Researcher: This site on a DarT domain-containing protein from Campylobacterales asks a minibinder to cover helical leucines beside a glutamate while meeting the backbone hydrogen-bonding groups of a strand.

The target is: MSVPIKEGKLLYHLTSLSNIESILLNGLQSRAIVTNFKDIADPDIVKFRDENNILNSVPFHFFLGSPFAGRAQMNNPTEEFIYITIHRDTAKKSNFKIIPTHPKHMNPLKIYNYDEGFKIIDWELMETRKYDNPECKEVCMAECISPSSVIQADQFHSIIVKSDDVKKAY

The starting binder is: VSEADLPPEERVVRAFLRYDRRGGPFRSVDEQYDALRRAAELAGAGDILERQLRIMARLFRLVER

This is the structural model for those sequences.
């Protein structure tokens, strides 16, 4: 029986395996400072983040396989993806903020302290994971964002790699 | 881009995913390190730094379905 998303321990950042050397050496960096980076995000989202002064934060989602991950795989079908994870407790202690729905579709953008944002998230709707429901898809795109532009590898909980693709290749 | 042109860390991960058939989340750090070192040998990534293998051994998790 899987753990409900609200009760989960981790936050998830999807990125390309091609970024692994830089991440291990230099940490996970925001787009405001990163160079030589394979960016899997939609350009419109990157532009929105720049215009709203959140390009300098590193975004995380609350579960694996969010709508962001699905879109990234569709747009980059040959790309090998990894997840960088951090503990939610670490994020809370480090003053991460929460955006409780899809940032681009909030008007105005509201960024909450961790405890406040956590209460605002519609966890029940998120748990349904019914992505053909637009309201569910918006909630599933909730983010937890870093206060700093860099998260060093010693702050990570884990790096998740997908083993099933390797087994199928054999 | 040719796999040989990739950084050693990436070559190790790709070899690890290709050739480590056991998978699973219950590997000790030492067992993980041994698997990653074997992957480095298979990938011709002998230039990978020892500290990078140790960091990877601590952090890597495989997702099973």

Modeller: Every structure and binding outcome here comes from computation rather than experiment. Each variant is compared with the parent sequence, the best design so far.

Researcher: Binder Val63, in the strand, touches target Ile160 and makes a backbone hydrogen bond to target Ser163. Would you expect V63F to loosen the binder's hold?

Modeller: No, it is predicted to tighten it, and V63F is carried forward. Phe63 makes no lasting target contact, so the contacts leave this gain unexplained.

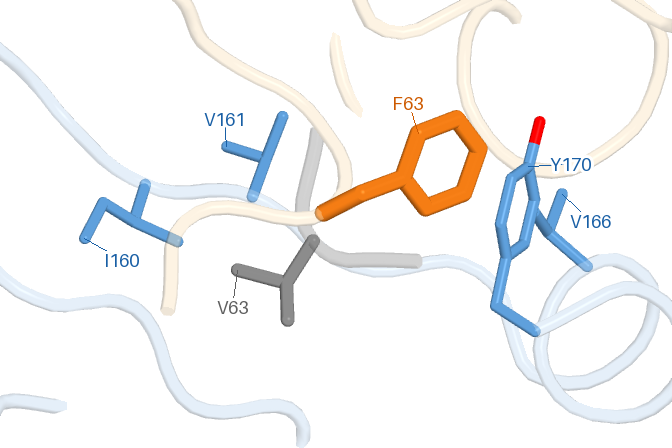
V63F is shown with the old side chain gray, the new one orange, and target Ile160, Val161, Val166 and Tyr170 blue. Here and below, any dashes link polar atoms that lie close in one sampled model; the description keeps to bonds found in a majority of the models.

Researcher: Binder Gln52, in helix 3, grazes target Leu24 and Leu25, while the strand's Glu64 touches target Ile160. Should I expect Q52Y with E64S to leave binding intact, or change it?

Modeller: Change it, much for the worse in the prediction. No reliable bound arrangement emerges, and neither substitution can be singled out.

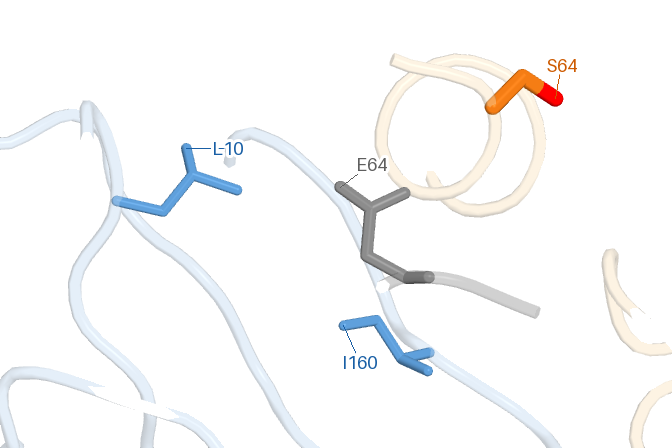
E64S is overlaid on the parent pose, with target Leu10 and Ile160.

Researcher: Binder Glu9, in helix 1, touches target Leu24 and the like-charged Glu21; binder Arg58, in helix 3, brushes target Ala153, Asp154 and Phe156. Is E9K with R58V a predicted improvement?

Modeller: No, a large step backward, without a dependable pose. Lysine should relieve the repulsion, so its length or the arginine's loss may outweigh that.

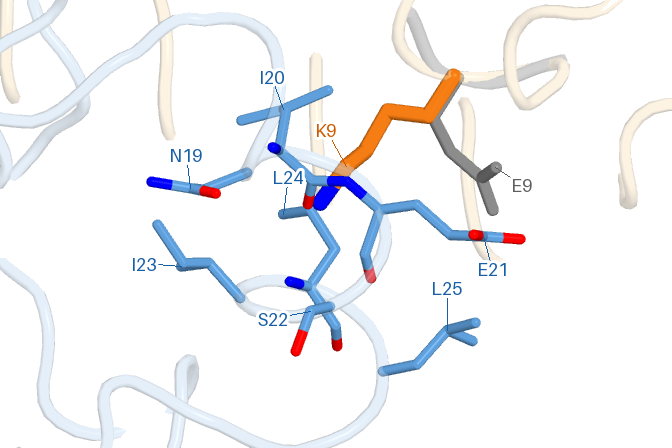
E9K is overlaid on the parent pose, with target Ile20, Glu21 and Leu24.

Researcher: Binder Gly24, in a loop, has no stable contact, while the strand's Phe60 meets target Ile20, Ile159 and Val161. Would G24F with F60M loosen the hold?

Modeller: Yes, the predicted hold loosens greatly and placement becomes uncertain. Losing either glycine's flexibility or the ring's packing could explain it.

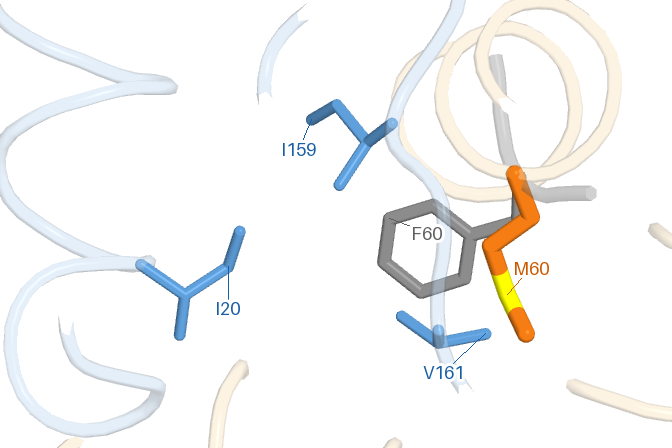
F60M is overlaid on the parent pose, with target Ile20, Ile159 and Val161.

Researcher: Binder Gln52 skims target Leu24 and Leu25, and binder Phe63 has no steady partner. Should Q52V with F63Y leave binding intact?

Modeller: No, predicted binding worsens sharply, with no clear pose. Valine suits helices poorly, but its effect isn't isolated.

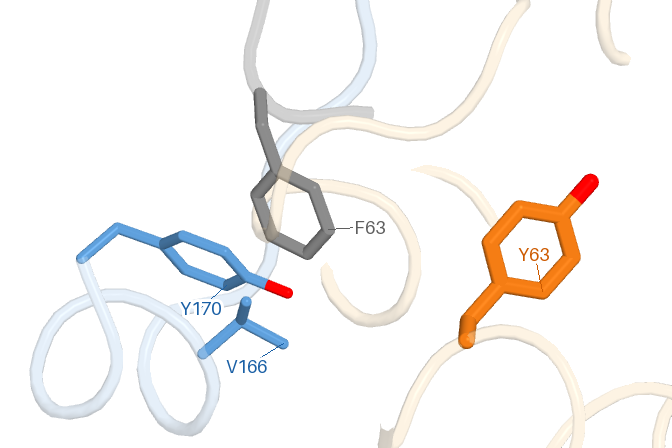
F63Y is overlaid on the parent pose, with target Val166 and Tyr170.

Researcher: Neither binder Pro8, in helix 1, nor its terminal Arg65 consistently touches the target in this parent sequence. Is P8Y with R65Y a predicted improvement?

Modeller: No, it is far worse and cannot be placed reliably. The contacts don't explain why.

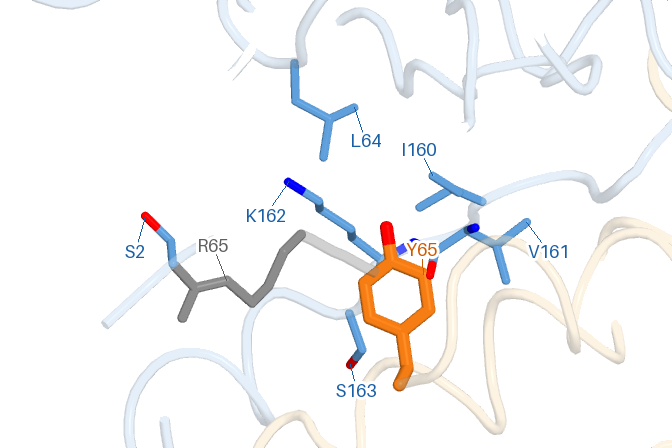
R65Y is overlaid on the parent pose, with target Ile160, Lys162 and Ser163.

Researcher: Binder Gln52 still only grazes target Leu24 and Leu25, and binder Phe63 lacks a partner. Would Q52H with the reversion F63V loosen the hold?

Modeller: No, the modelled hold tightens, and both are kept. Binder His52 rests against both leucines, and binder Ile55 gains target Leu24. Val63 meets target Ile160 and Lys162 and pairs backbones with target Val161, although binder Phe60 loses target Ile20. Better leucine coverage and strand pairing may both contribute.

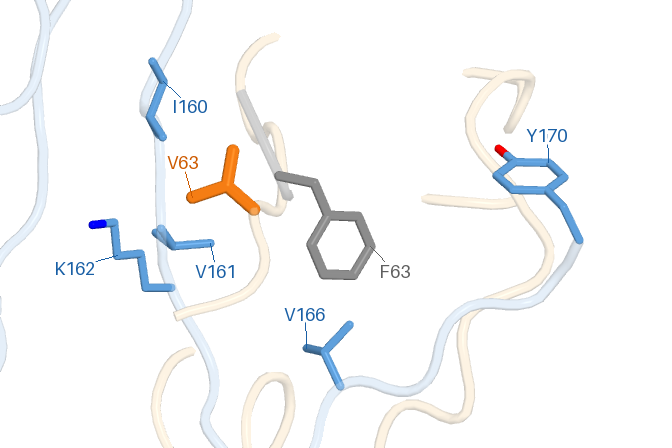
F63V is shown with target Ile160, Val161 and Lys162.

Researcher: Binder Leu17, in helix 1, touches target Val161 and Ser163; binder Glu64 now has no regular contact. Should I expect L17E with E64M to change binding?

Modeller: Yes, predicted binding deteriorates greatly, leaving no trustworthy pose. Burying a charge against valine is a plausible cause.

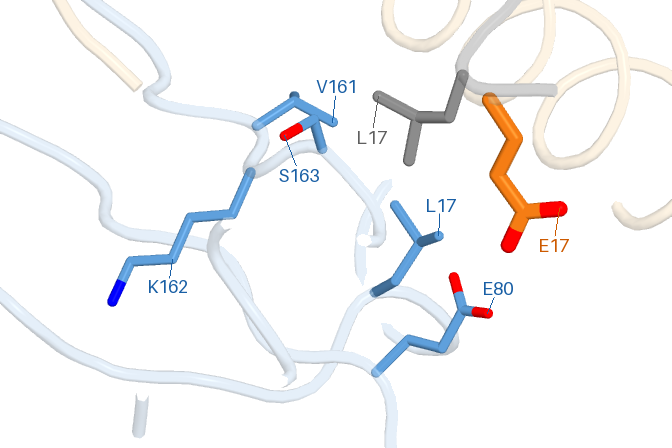
L17E is shown with target Leu17, Glu80, Val161 and Ser163.

Researcher: In binder helix 1, Val13 touches target Leu17, while Arg18 has no persistent contact. Is V13W with R18N a predicted improvement?

Modeller: No, a major setback, with no settled pose. Tryptophan may be too bulky, or asparagine may weaken the helix.

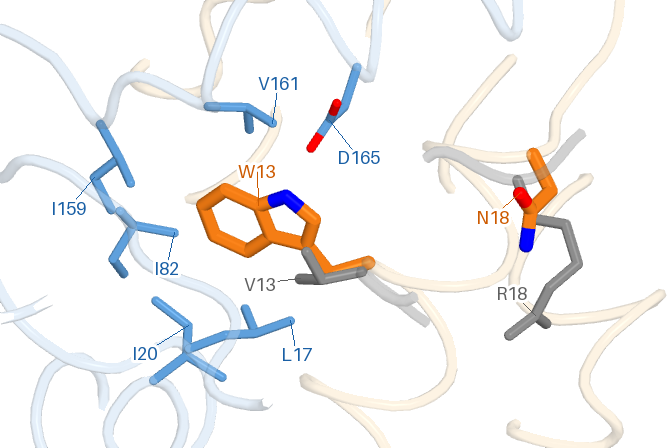
V13W and R18N are shown with target Leu17, Ile20 and Val161.

Researcher: Binder His52 covers target Leu24 and Leu25, while binder Glu64 lacks a steady partner. Would H52A with E64S loosen the hold?

Modeller: Yes, the computed hold is far looser and the pose uncertain. Alanine may leave those leucines uncovered, though two residues change together.

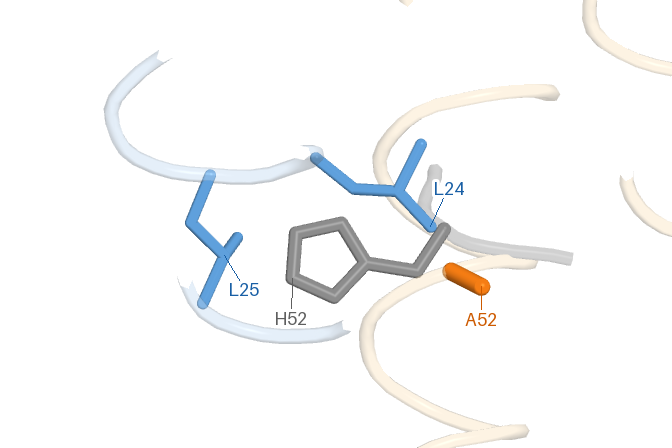
H52A is shown with target Leu24 and Leu25.

Researcher: Binder Leu49, in a loop, has no lasting target contact; binder Val63 touches target Ile160 and Lys162 and hydrogen-bonds to target Val161. Should L49S with V63L leave binding intact?

Modeller: No, expected binding falls steeply, without a credible pose. Serine might undermine the fold, or leucine might suit the strand less than valine.

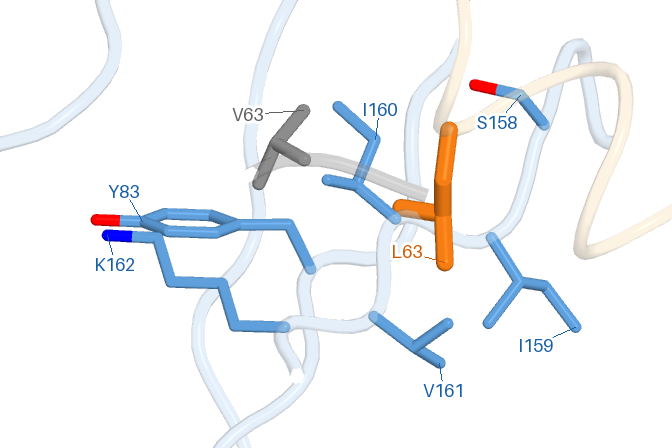
V63L is overlaid on the parent pose, with target Ile160, Val161 and Lys162.

Researcher: In binder helix 3, His52 touches target Leu24 and Leu25, and Ile55 shares that Leu24. Is H52L with I55K a predicted improvement?

Modeller: No, a long step backward, with placement unresolved. Lysine's charge beside a hydrophobic patch is one possible cause.

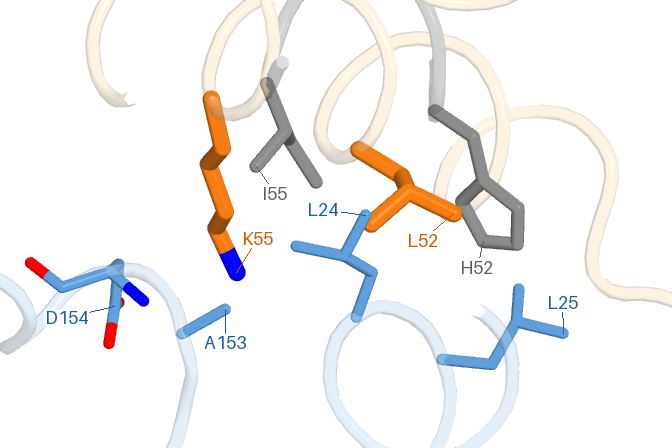
H52L and I55K are shown with target Leu24, Leu25, Ala153 and Asp154.

Researcher: Binder Leu17 meets target Val161 and Ser163, and binder His52 meets the leucine pair. Would L17D with H52F loosen the hold?

Modeller: Yes, drastically in the prediction, and no convincing complex forms. Aspartate again puts charge at a nonpolar contact, though Phe52 may contribute.

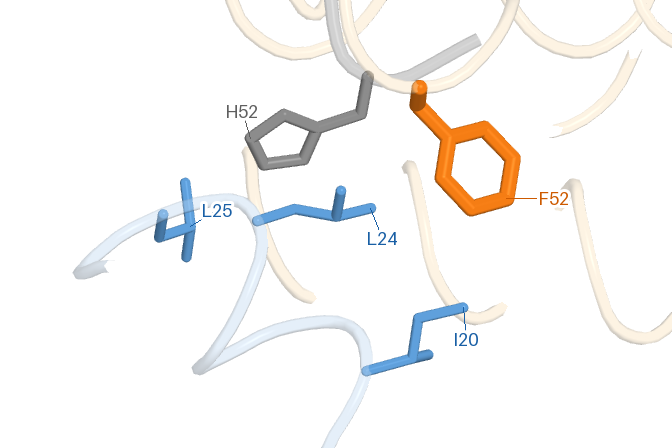
H52F is shown with target Ile20, Leu24 and Leu25.

Researcher: Should L17R alone, replacing that same binder contact with target Val161 and Ser163, leave binding intact or change it?

Modeller: Change it, with a large predicted loss and no secure pose. This isolates position 17. Variants with either charge there fare badly, suggesting that it needs a nonpolar side chain.

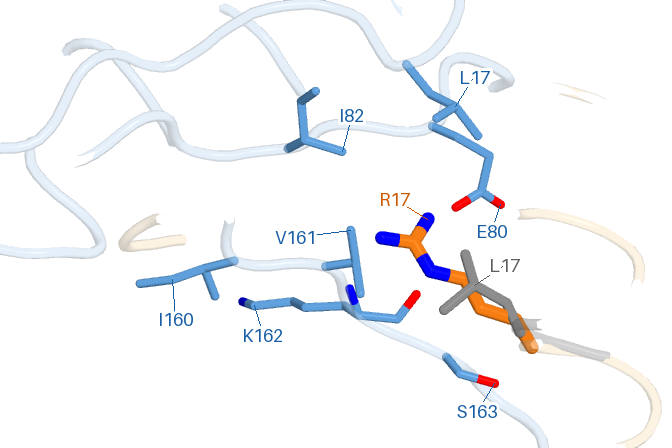
L17R is overlaid on the parent pose, with target Leu17, Glu80 and Val161.

Researcher: Binder Glu9 still lies against target Glu21 and Leu24, and binder Glu64 has no stable contact. Is E9A with E64S a predicted improvement?

Modeller: Yes, an improvement, and both enter the parent sequence. Ala9 touches target Glu21 and makes a backbone hydrogen bond to it; Ser64 has no steady partner. Binder Pro8 gains target Glu21, and binder Leu17 gains target Glu80. Removing repulsion with a small residue probably helps, though this isn't isolated. Serine's acceptance here points tentatively to position 52 in the earlier E64S losses.

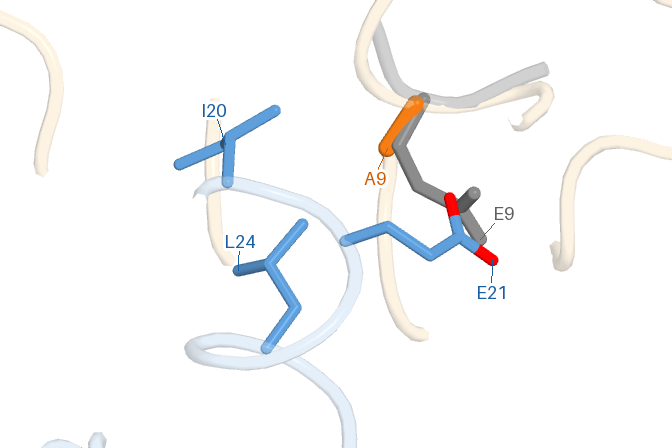
E9A is shown with target Ile20, Glu21 and Leu24.

Researcher: Binder Glu10, in helix 1, touches target Ser18 and Ile20; binder Phe60 touches target Ile159 and Val161. Would E10Q with F60A loosen the hold?

Modeller: Yes, the predicted hold loosens greatly. Gln10 meets target Leu17 and Ser18, while Ala60 scarcely reaches target Ile159. Target Glu80 trades its contact with binder Leu17 for a salt bridge with binder Arg14. Lost hydrophobic bulk at position 60 may outweigh that bridge.

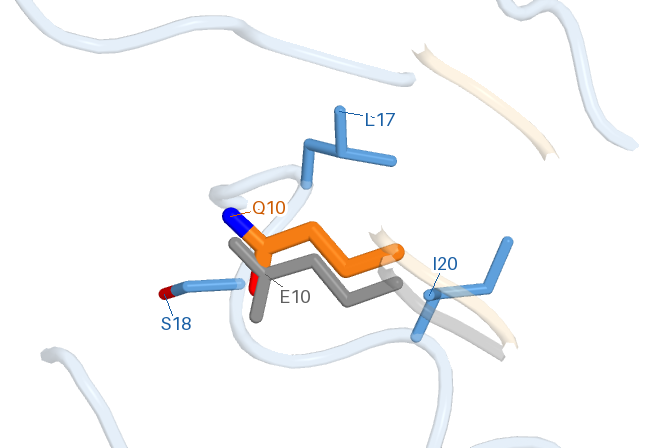
E10Q is shown with target Leu17, Ser18 and Ile20.

Researcher: Binder Val13 rests on target Leu17, and binder Phe60 on target Ile159 and Val161. Should V13L with F60I leave binding intact, or change it?

Modeller: Change it, for the better in the prediction, so both stay. Leu13 retains target Leu17, Ile60 only brushes target Ile159 and Val161, and binder Leu17 loses target Glu80. Leucine may fit more snugly, but the contacts don't account for the gain.

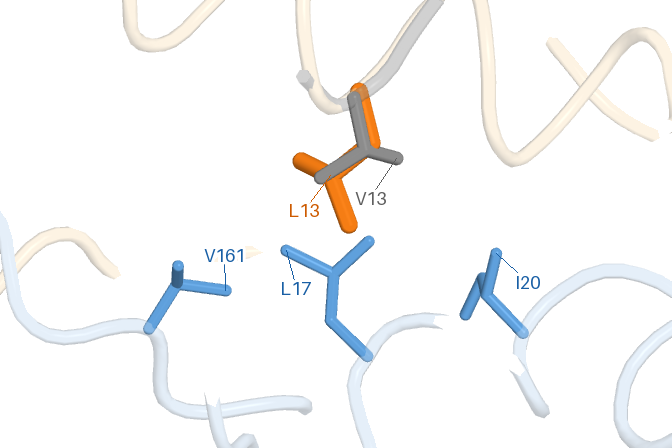
V13L is shown with target Leu17, Ile20 and Val161.

Researcher: Which design is best overall?

Modeller: That last variant, carrying E9A, V13L, Q52H, F60I and E64S. Its interface is confidently modelled, and its predicted binding is far better than the start's.

Its sequence is: VSEADLPPAERVLRAFLRYDRRGGPFRSVDEQYDALRRAAELAGAGDILERHLRIMARLIRLVSR

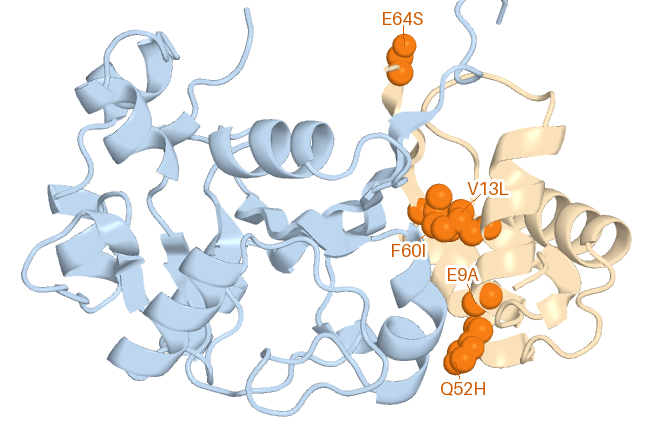
The final complex shows the target pale blue, the binder pale orange and side chains that differ from the start as orange spheres.

Researcher: What does this target want from a binder?

Modeller: The predictions favor backbone pairing flanked by nonpolar packing. Binder Leu59, Arg61 and Val63 hydrogen-bond along target Ile159, Val161 and Ser163, and binder Arg65 forms a salt bridge with target Asp164. Medium-sized aliphatic residues at binder positions 13 and 17 cover target Leu17 and Val161, with binder Glu10 and Arg14 also against that leucine. Binder His52, Ile55 and Met56 gather around target Leu24, and a small, neutral residue at binder position 9 suits target Glu21.

They most clearly disfavor charge at binder position 17. Paired substitutions also suggest, less firmly, avoiding tryptophan at 13, lysine at 55 and alanine or methionine at 60, and keeping histidine at 52.